# Antibody Fv variants against an archaeal thioredoxin

Target, thioredoxin from Archaea: MEELMRKIPGEEKTGWPNEPIPITDETFQETVQRYPLVVIDCWAPWCAPCLMIAPIIEEMAKDYTGKIVFGKLNTDEAQGIAMKYGIMSIPTLLIFKNGKLVDQSIGAMPRQMLEPKIMKYL

Starting Fv, with heavy (HC) and light (LC) chains each numbered sequentially: VH: EVQLVQSGAEVKKPGSSVKVSCKASGGTLSRRTISWVRQAPGQGLEWMGGINLILGTANYAQKFQGRVTITADESTSTAYMELSSLRSEDTAVYYCARASGLSNGADIWGQGTLVTVSS VL: NFMLTQPHSVSESPGKTVTISCTRSSGDIGFNEVYWYQQRPGSAPTTVIYRDDERPSGVPDRFSGSIDSSSNSASLTISGLKTEDEADYYCQSFDGSLPIWVFGGGTKLTVL

Modelled complex:
């Protein structure tokens, strides 16, 4: 994918996702290393507060296309990553900058509270 | 199964510092948040701060910013809280608590450490 | 930040049911999980409810937690009250963006 993006000069950011992408134990490391700022939404289908923030994550993924990549990690399916980062409560956002965990956000909150926490890493 | 065992009671003079320890017995503090909560005589629970052992960062209630330092030594499964510039109002029982996961709320409480500040 | 407000005291007879409320001042009560702690006189707190409505091992099933979005509150319900339930009860939530823990002011339960 990176090689394909390099073949389109000046359009690197147009190849970025504009919606949250699914993350698995297998794709996690490559995803957080590929992009300079990645936010992982750790969720599960049974989690009502996770459903409350899902539209916010979708809005921000669209609004920050080319700047922030958002991923969705289903903790029932990606238990390896959930264990590695001690995810015992959902929703949890993990914020990665240049492949390294720099922050986290636990619980649901309105966008006006969530967005500044993520934006400080741009 | 896991217990948090705190250091013993202390009597301190105003202006001094106290450092309370909190050791996990039968388990580890790894990948957890350890919070410190105090309770003055006849009063409720007051959060002081905590240390996130995944991020390696400590965070403090605004009231204690600049006077409290929270640290941990994972090799000994021990967390520490140091409160400086003690005043009589700091007389309280100090509890450590292990968070359920990253920063949620306590699943295990220490037994408490009475700190008495008197001249 | 938000505050959690509890009644100062409640009382009820043995065998009856009591409900202790915990009202969040701003933001939705469902944004963050609510914990409940029991503190008997002279003792450390112990967790009786975590994650809104779950009981730790060893806590009797007569203790239950619930969330009410319409009143923006959490509740601890204790059925079949026993004299041993006489204690102070605290609710707690957190602001996950900072993070900070927020305690309610506590409720003294008297069993008469």

All structures and binding outcomes described here are computational predictions, not experimental measurements.

## 1. LC F31W

LC F31, in CDR-L1, lay against target M52, A108, M109 and P110, and its backbone hydrogen-bonded to that of A108. With tryptophan in its place, the Fv was far more likely to bind, by the model, and this mutant replaced the starting design as the reference.

LC W31 kept the same partners and the same backbone bond. The larger indole ring probably covered this nonpolar patch more fully than the phenyl ring had.

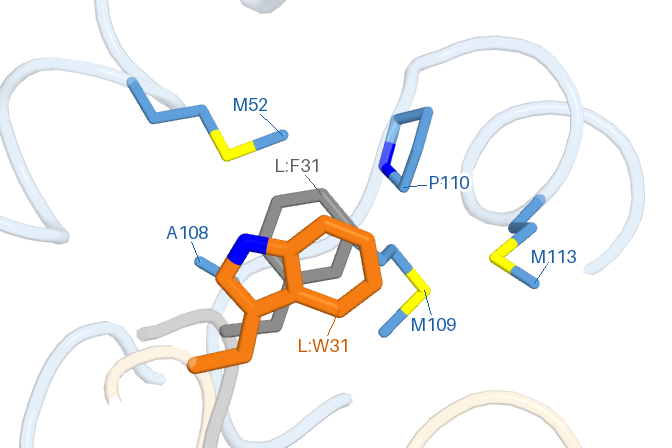
LC F31W beside target M52, A108, M109, P110 and M113, with the old side chain gray, the new one orange and target residues blue. Each close-up shows one of several predicted models, with close polar atoms joined by dashes; only those that persist from model to model count as bonds in the text.

## 2. LC E33D

This substitution shortened LC E33, a CDR-L1 residue that only grazed target S89 in the reference. The predicted likelihood of binding hardly moved, and glutamate was retained.

LC D33 hydrogen-bonded to target S89, and HC L102 gained contact with target Y85. Either acidic side chain seemed acceptable beside this target loop, and the added contacts brought no evident advantage.

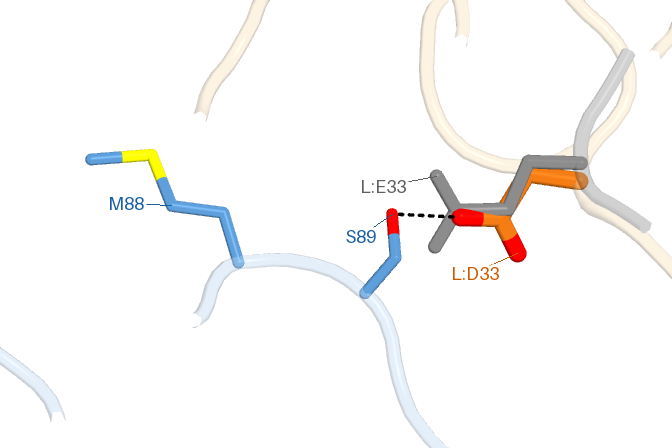
LC E33D with target M88 and S89.

## 3. HC L55Y

HC L55, in CDR-H2, rested along the target strand formed by L101, V102, D103 and Q104. Changing it to tyrosine was expected to hurt greatly, so the reference stood.

The model could not place this mutant on the target with confidence, which left no new contacts to interpret. A long, rigid aromatic side chain may not have fitted where leucine lay against the strand.

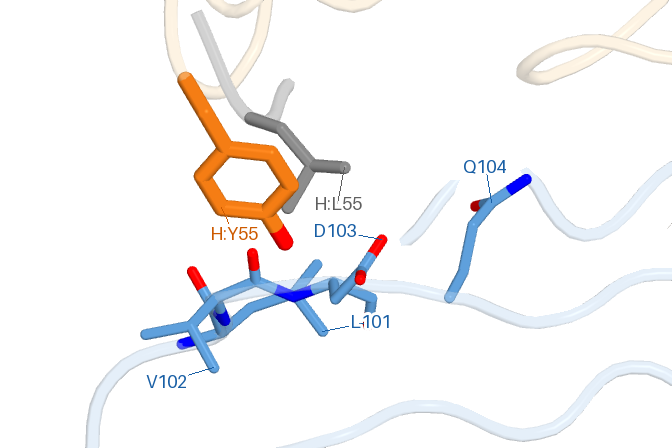
HC L55Y with target L101, V102, D103 and Q104.

## 4. LC W31L

Leucine replaced LC W31, which had covered target M52, A108, M109 and P110. By the model, the mutant was much less likely to bind, and it was set aside.

No reliable bound arrangement emerged. Since leucine is also nonpolar, hydrophobicity alone appeared insufficient here, and the patch probably needed a broad, flat ring.

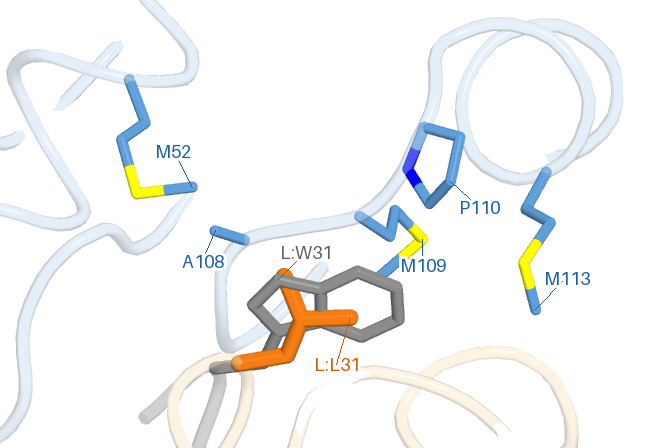
LC W31L with target M52, A108, M109, P110 and M113.

## 5. LC R51L

LC R51, in CDR-L2, donated a hydrogen bond to the backbone of target M88. Substituting leucine was expected neither to help nor to hurt, and the reference kept its arginine.

LC L51 made only marginal contact with target M88, while HC R31 gained a hydrogen bond to the backbone of target K84. Either the original bond contributed little or the new one offset its loss.

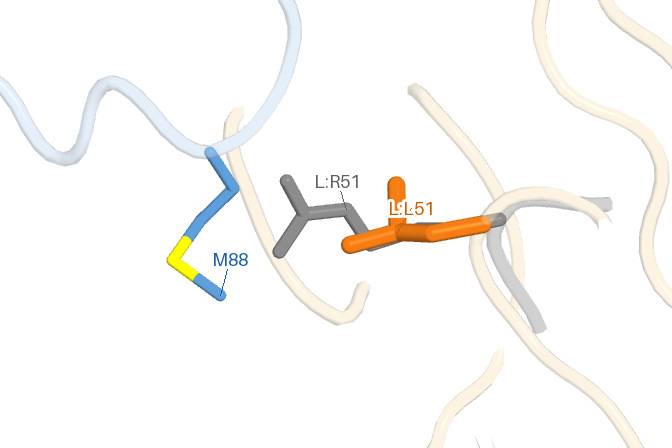
LC R51L next to target M88.

## 6. HC L102S

In CDR-H3, HC L102 leaned against target Q104 and was changed to serine. The model rated this mutant more likely to bind, and it became the reference, carrying LC W31 with it.

HC S102 formed a hydrogen bond with target Q104. A small hydroxyl-bearing residue probably suited the glutamine amide and the nearby exposed backbone better than a hydrocarbon side chain did.

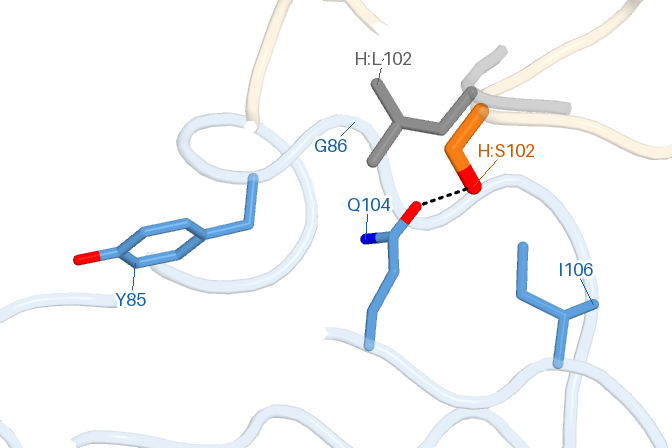
HC L102S among target Y85, G86, Q104 and I106.

## 7. LC P99N

LC P99, in CDR-L3, had no consistent contact with the target. Asparagine at this position was expected to help, and it joined LC W31 and HC S102 in the reference.

LC N99 hydrogen-bonded to K117 on a target helix, and HC S102 gained hydrogen bonds to the backbone of target M88 and S89. The amide offered the lysine an acceptor that the proline ring lacked. Removing proline may also have let the loops settle differently, and this mutant could not separate the two effects.

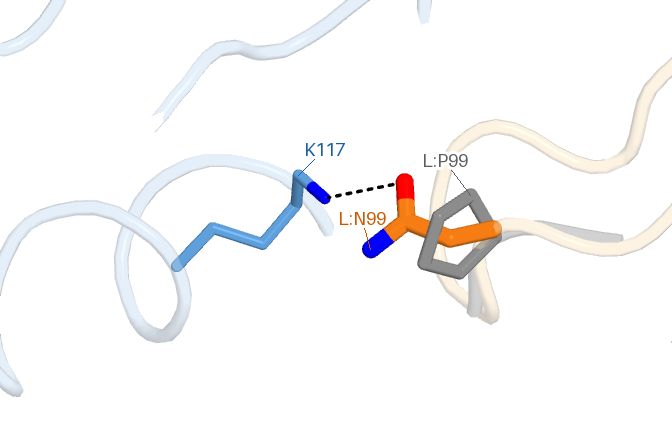
LC P99N next to target K117.

## 8. LC G96A

Alanine added a methyl group at LC G96, a CDR-L3 residue whose backbone hydrogen-bonded to target K117. Binding became less likely in the model, so glycine stayed.

LC A96 preserved that bond and added contact with target M109, so the contacts did not explain the decline. Glycine may have allowed a loop conformation that was less comfortable for alanine.

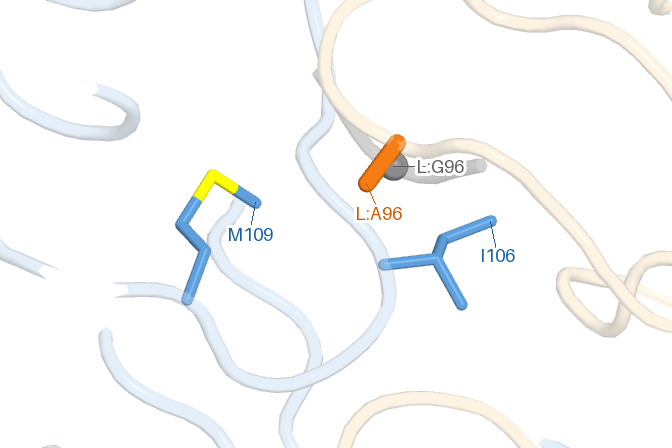
LC G96A with target I106 and M109.

## 9. LC W31F

LC W31, still seated on target M52, A108, M109 and P110, was returned to the starting phenylalanine, now alongside HC S102 and LC N99. The substitution was expected to hurt and was not carried forward.

LC F31 touched the same residues and kept the backbone bond to target A108. Tryptophan was thus preferred in both backgrounds, probably because it buried more surface against the same partners.

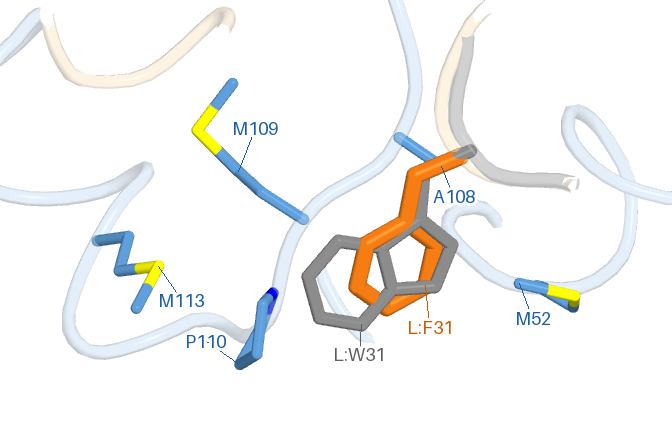
LC W31F with target M52, A108, M109, P110 and M113.

## 10. HC I54L

HC I54, in CDR-H2, sat against Y85 on a target helix and was exchanged for its isomer, leucine. By the model, the mutant was about as likely to bind as the reference, which remained in place.

HC L54 touched both Y85 and L101 of the target. HC S102 traded its bonds to the backbone of target G86 and M88 for one to Q104, and HC N104 gained a bond to target S89. Either aliphatic residue apparently served against the tyrosine, and the polar changes may have balanced out.

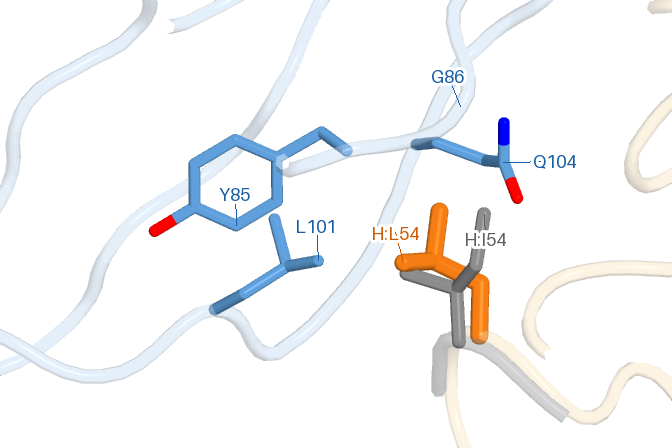
HC I54L among target Y85, G86, L101 and Q104.

## 11. LC S97Q

Glutamine replaced LC S97, a CDR-L3 residue in contact with M113 on a target helix. The expected effect was negligible, and serine was kept.

LC Q97 still met target M113, and HC R31 gained a hydrogen bond to the backbone of target M83. Bonds from HC S102 to the target G86 backbone and from LC N99 to target K117 disappeared. The position seemed to have room for a longer polar residue, and neither lost bond appeared indispensable.

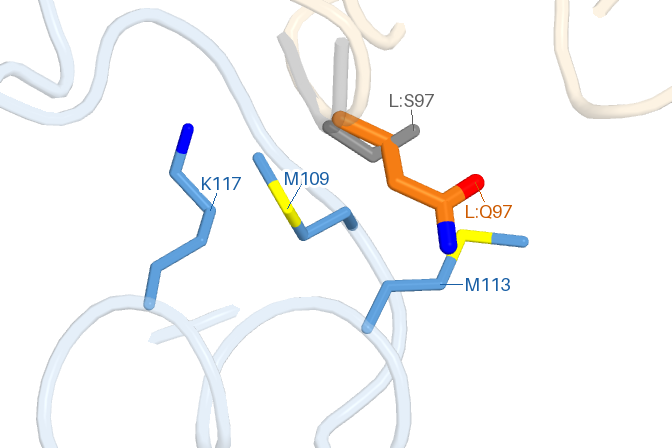
LC S97Q with target M109, M113 and K117.

## 12. LC N32D

LC N32, in CDR-L1, hydrogen-bonded to the backbone of I106 on a target strand. Aspartate, similar in shape but charged, made the Fv less likely to bind according to the model, and the reference was unchanged.

LC D32 merely brushed target I106, G107 and A108. The asparagine amide had probably donated its bond to a backbone carbonyl, which a carboxylate could not do.

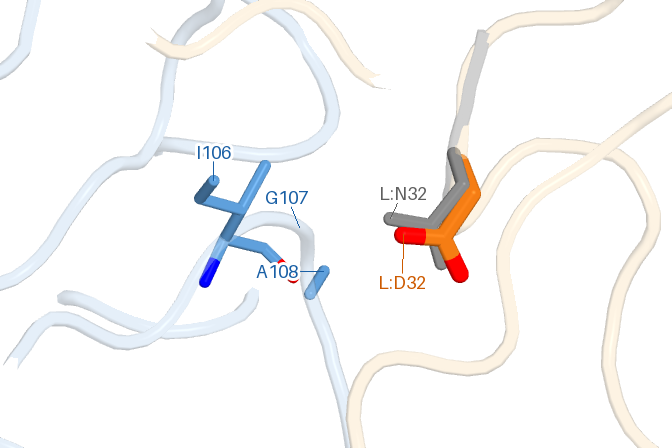
LC N32D with target I106, G107 and A108.

## 13. LC N32I

The same LC N32, with its bond to the target I106 backbone, was next changed to isoleucine. This was expected to hurt severely, and asparagine again remained.

LC I32 found no lasting contact with the target. HC I54 also lost contact with target Y85, HC S102 lost a bond to the target G86 backbone, and LC W31 lost its backbone bond to target A108. Beyond removing a donor, the branched nonpolar residue may have displaced its tryptophan neighbor and shifted the whole Fv.

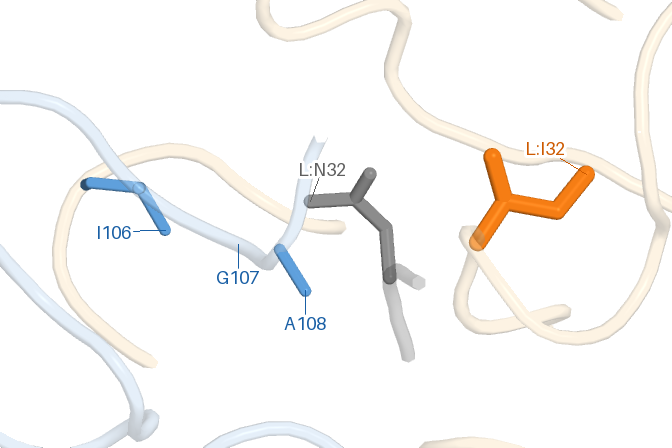
LC N32I with target I106, G107 and A108.

## 14. LC N99F

Phenylalanine took the place of LC N99, a hydrogen-bond partner of target K117. The model judged the mutant far less likely to bind, and it was dropped.

LC F99 lay against target Q104 and I106 instead. HC S102 lost its bond to the target S89 backbone, and LC S97 lost contact with target M113. The bulky ring, unable to replace the polar interaction, probably made its new contacts at the expense of the surrounding fit.

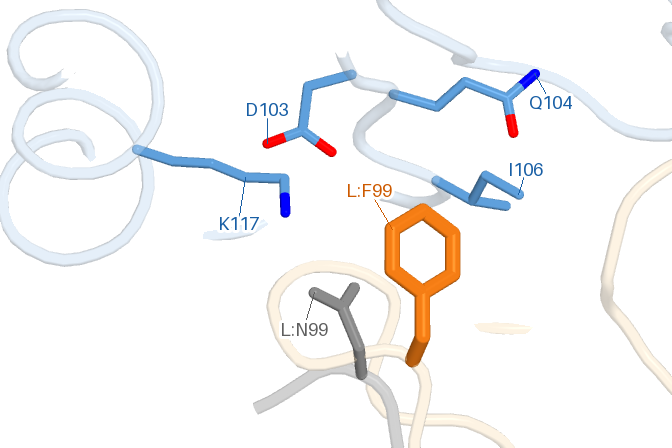
LC N99F among target D103, Q104, I106 and K117.

## 15. HC S102K

In the reference, HC S102 hydrogen-bonded to the backbone of target G86, M88 and S89, and its own backbone also bonded to that of G86. Lysine here was expected to hurt substantially and was not adopted.

HC K102 lay against target M88 and S89 but retained only the bond to M88. LC E33 lost its bond to target S89, as did LC R51 to the target M88 backbone. Lysine was probably too long for a site where serine had also outperformed leucine, and its charge may have added to the cost.

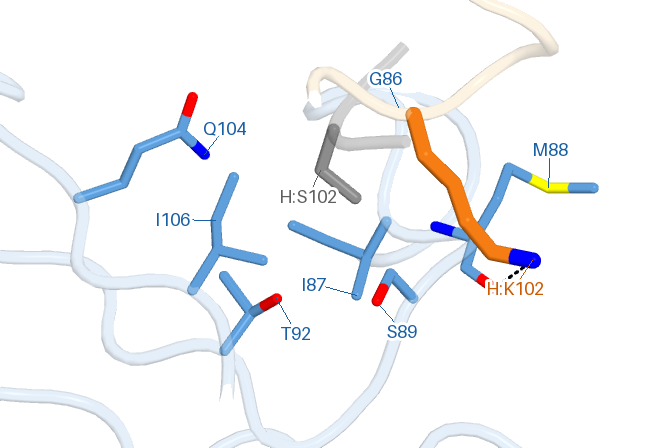
HC S102K among target G86, I87, M88, S89, T92, Q104 and I106.

## 16. LC W31I

Isoleucine was substituted for LC W31, whose ring spanned target M52, A108, M109 and P110. Binding was far less likely by the model, so tryptophan was retained.

The bound position was too uncertain for contacts to be assigned. As with leucine, a compact aliphatic side chain presumably could not stand in for an aromatic face.

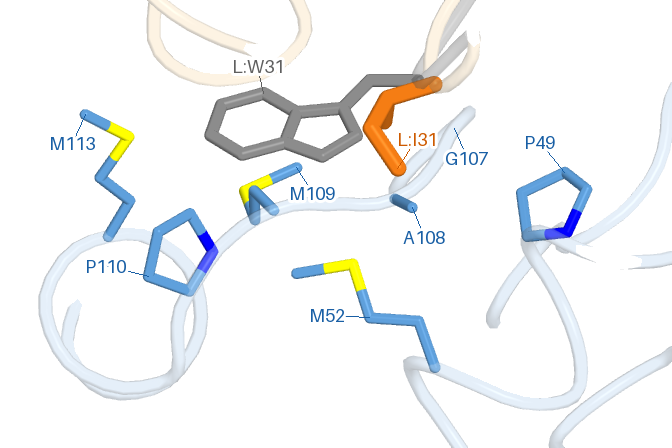
LC W31I laid onto the reference pose, with target P49, M52, G107, A108, M109, P110 and M113.

## Final design and what the target wants

The best design overall was mutant 7, which combined LC F31W, HC L102S and LC P99N. By the model, it was far more likely to bind than the starting Fv, and its interface was predicted with confidence.

Final sequence: VH: EVQLVQSGAEVKKPGSSVKVSCKASGGTLSRRTISWVRQAPGQGLEWMGGINLILGTANYAQKFQGRVTITADESTSTAYMELSSLRSEDTAVYYCARASGSSNGADIWGQGTLVTVSS VL: NFMLTQPHSVSESPGKTVTISCTRSSGDIGWNEVYWYQQRPGSAPTTVIYRDDERPSGVPDRFSGSIDSSSNSASLTISGLKTEDEADYYCQSFDGSLNIWVFGGGTKLTVL

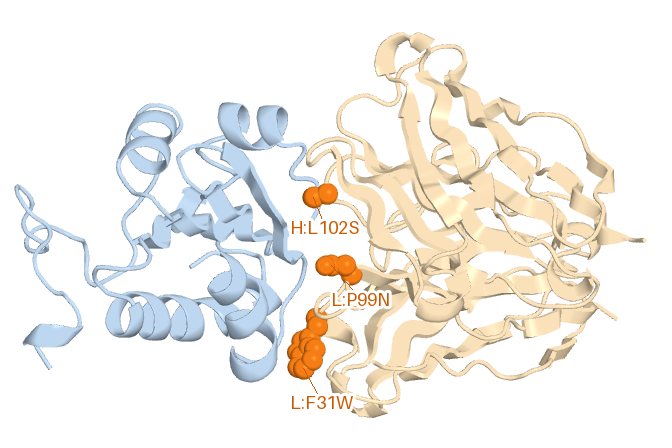
The whole final complex, with the target pale blue, the binder pale orange and the side chains that differ from the start as orange spheres.

For nonpolar contact, the predictions favored a large aromatic residue at LC 31, tryptophan over phenylalanine, on target M52, A108, M109 and P110. They also favored leucine over tyrosine at HC 55 along the target L101–Q104 strand, and accepted isoleucine or leucine at HC 54 against target Y85.

For polar contact, they favored compact hydrogen-bonding residues: serine at HC 102 for the backbone of the target G86–S89 loop, asparagine at LC 32 for the target I106 backbone, and asparagine at LC 99 near target K117. Glycine was preferred at LC 96, whereas LC 33, 51 and 97 each tolerated the one alternative tried. HC N52, HC S100 and LC F94 met target Q104, M88 and I106, respectively, but were never varied.

The predictions argued against aliphatic residues at LC 31, loss of the amide at LC 32, and bulky replacements at HC 55, HC 102 or LC 99. Extra contacts alone did not reliably improve predicted binding, which seemed to depend more on matching each side chain's size and hydrogen-bonding ability to its site.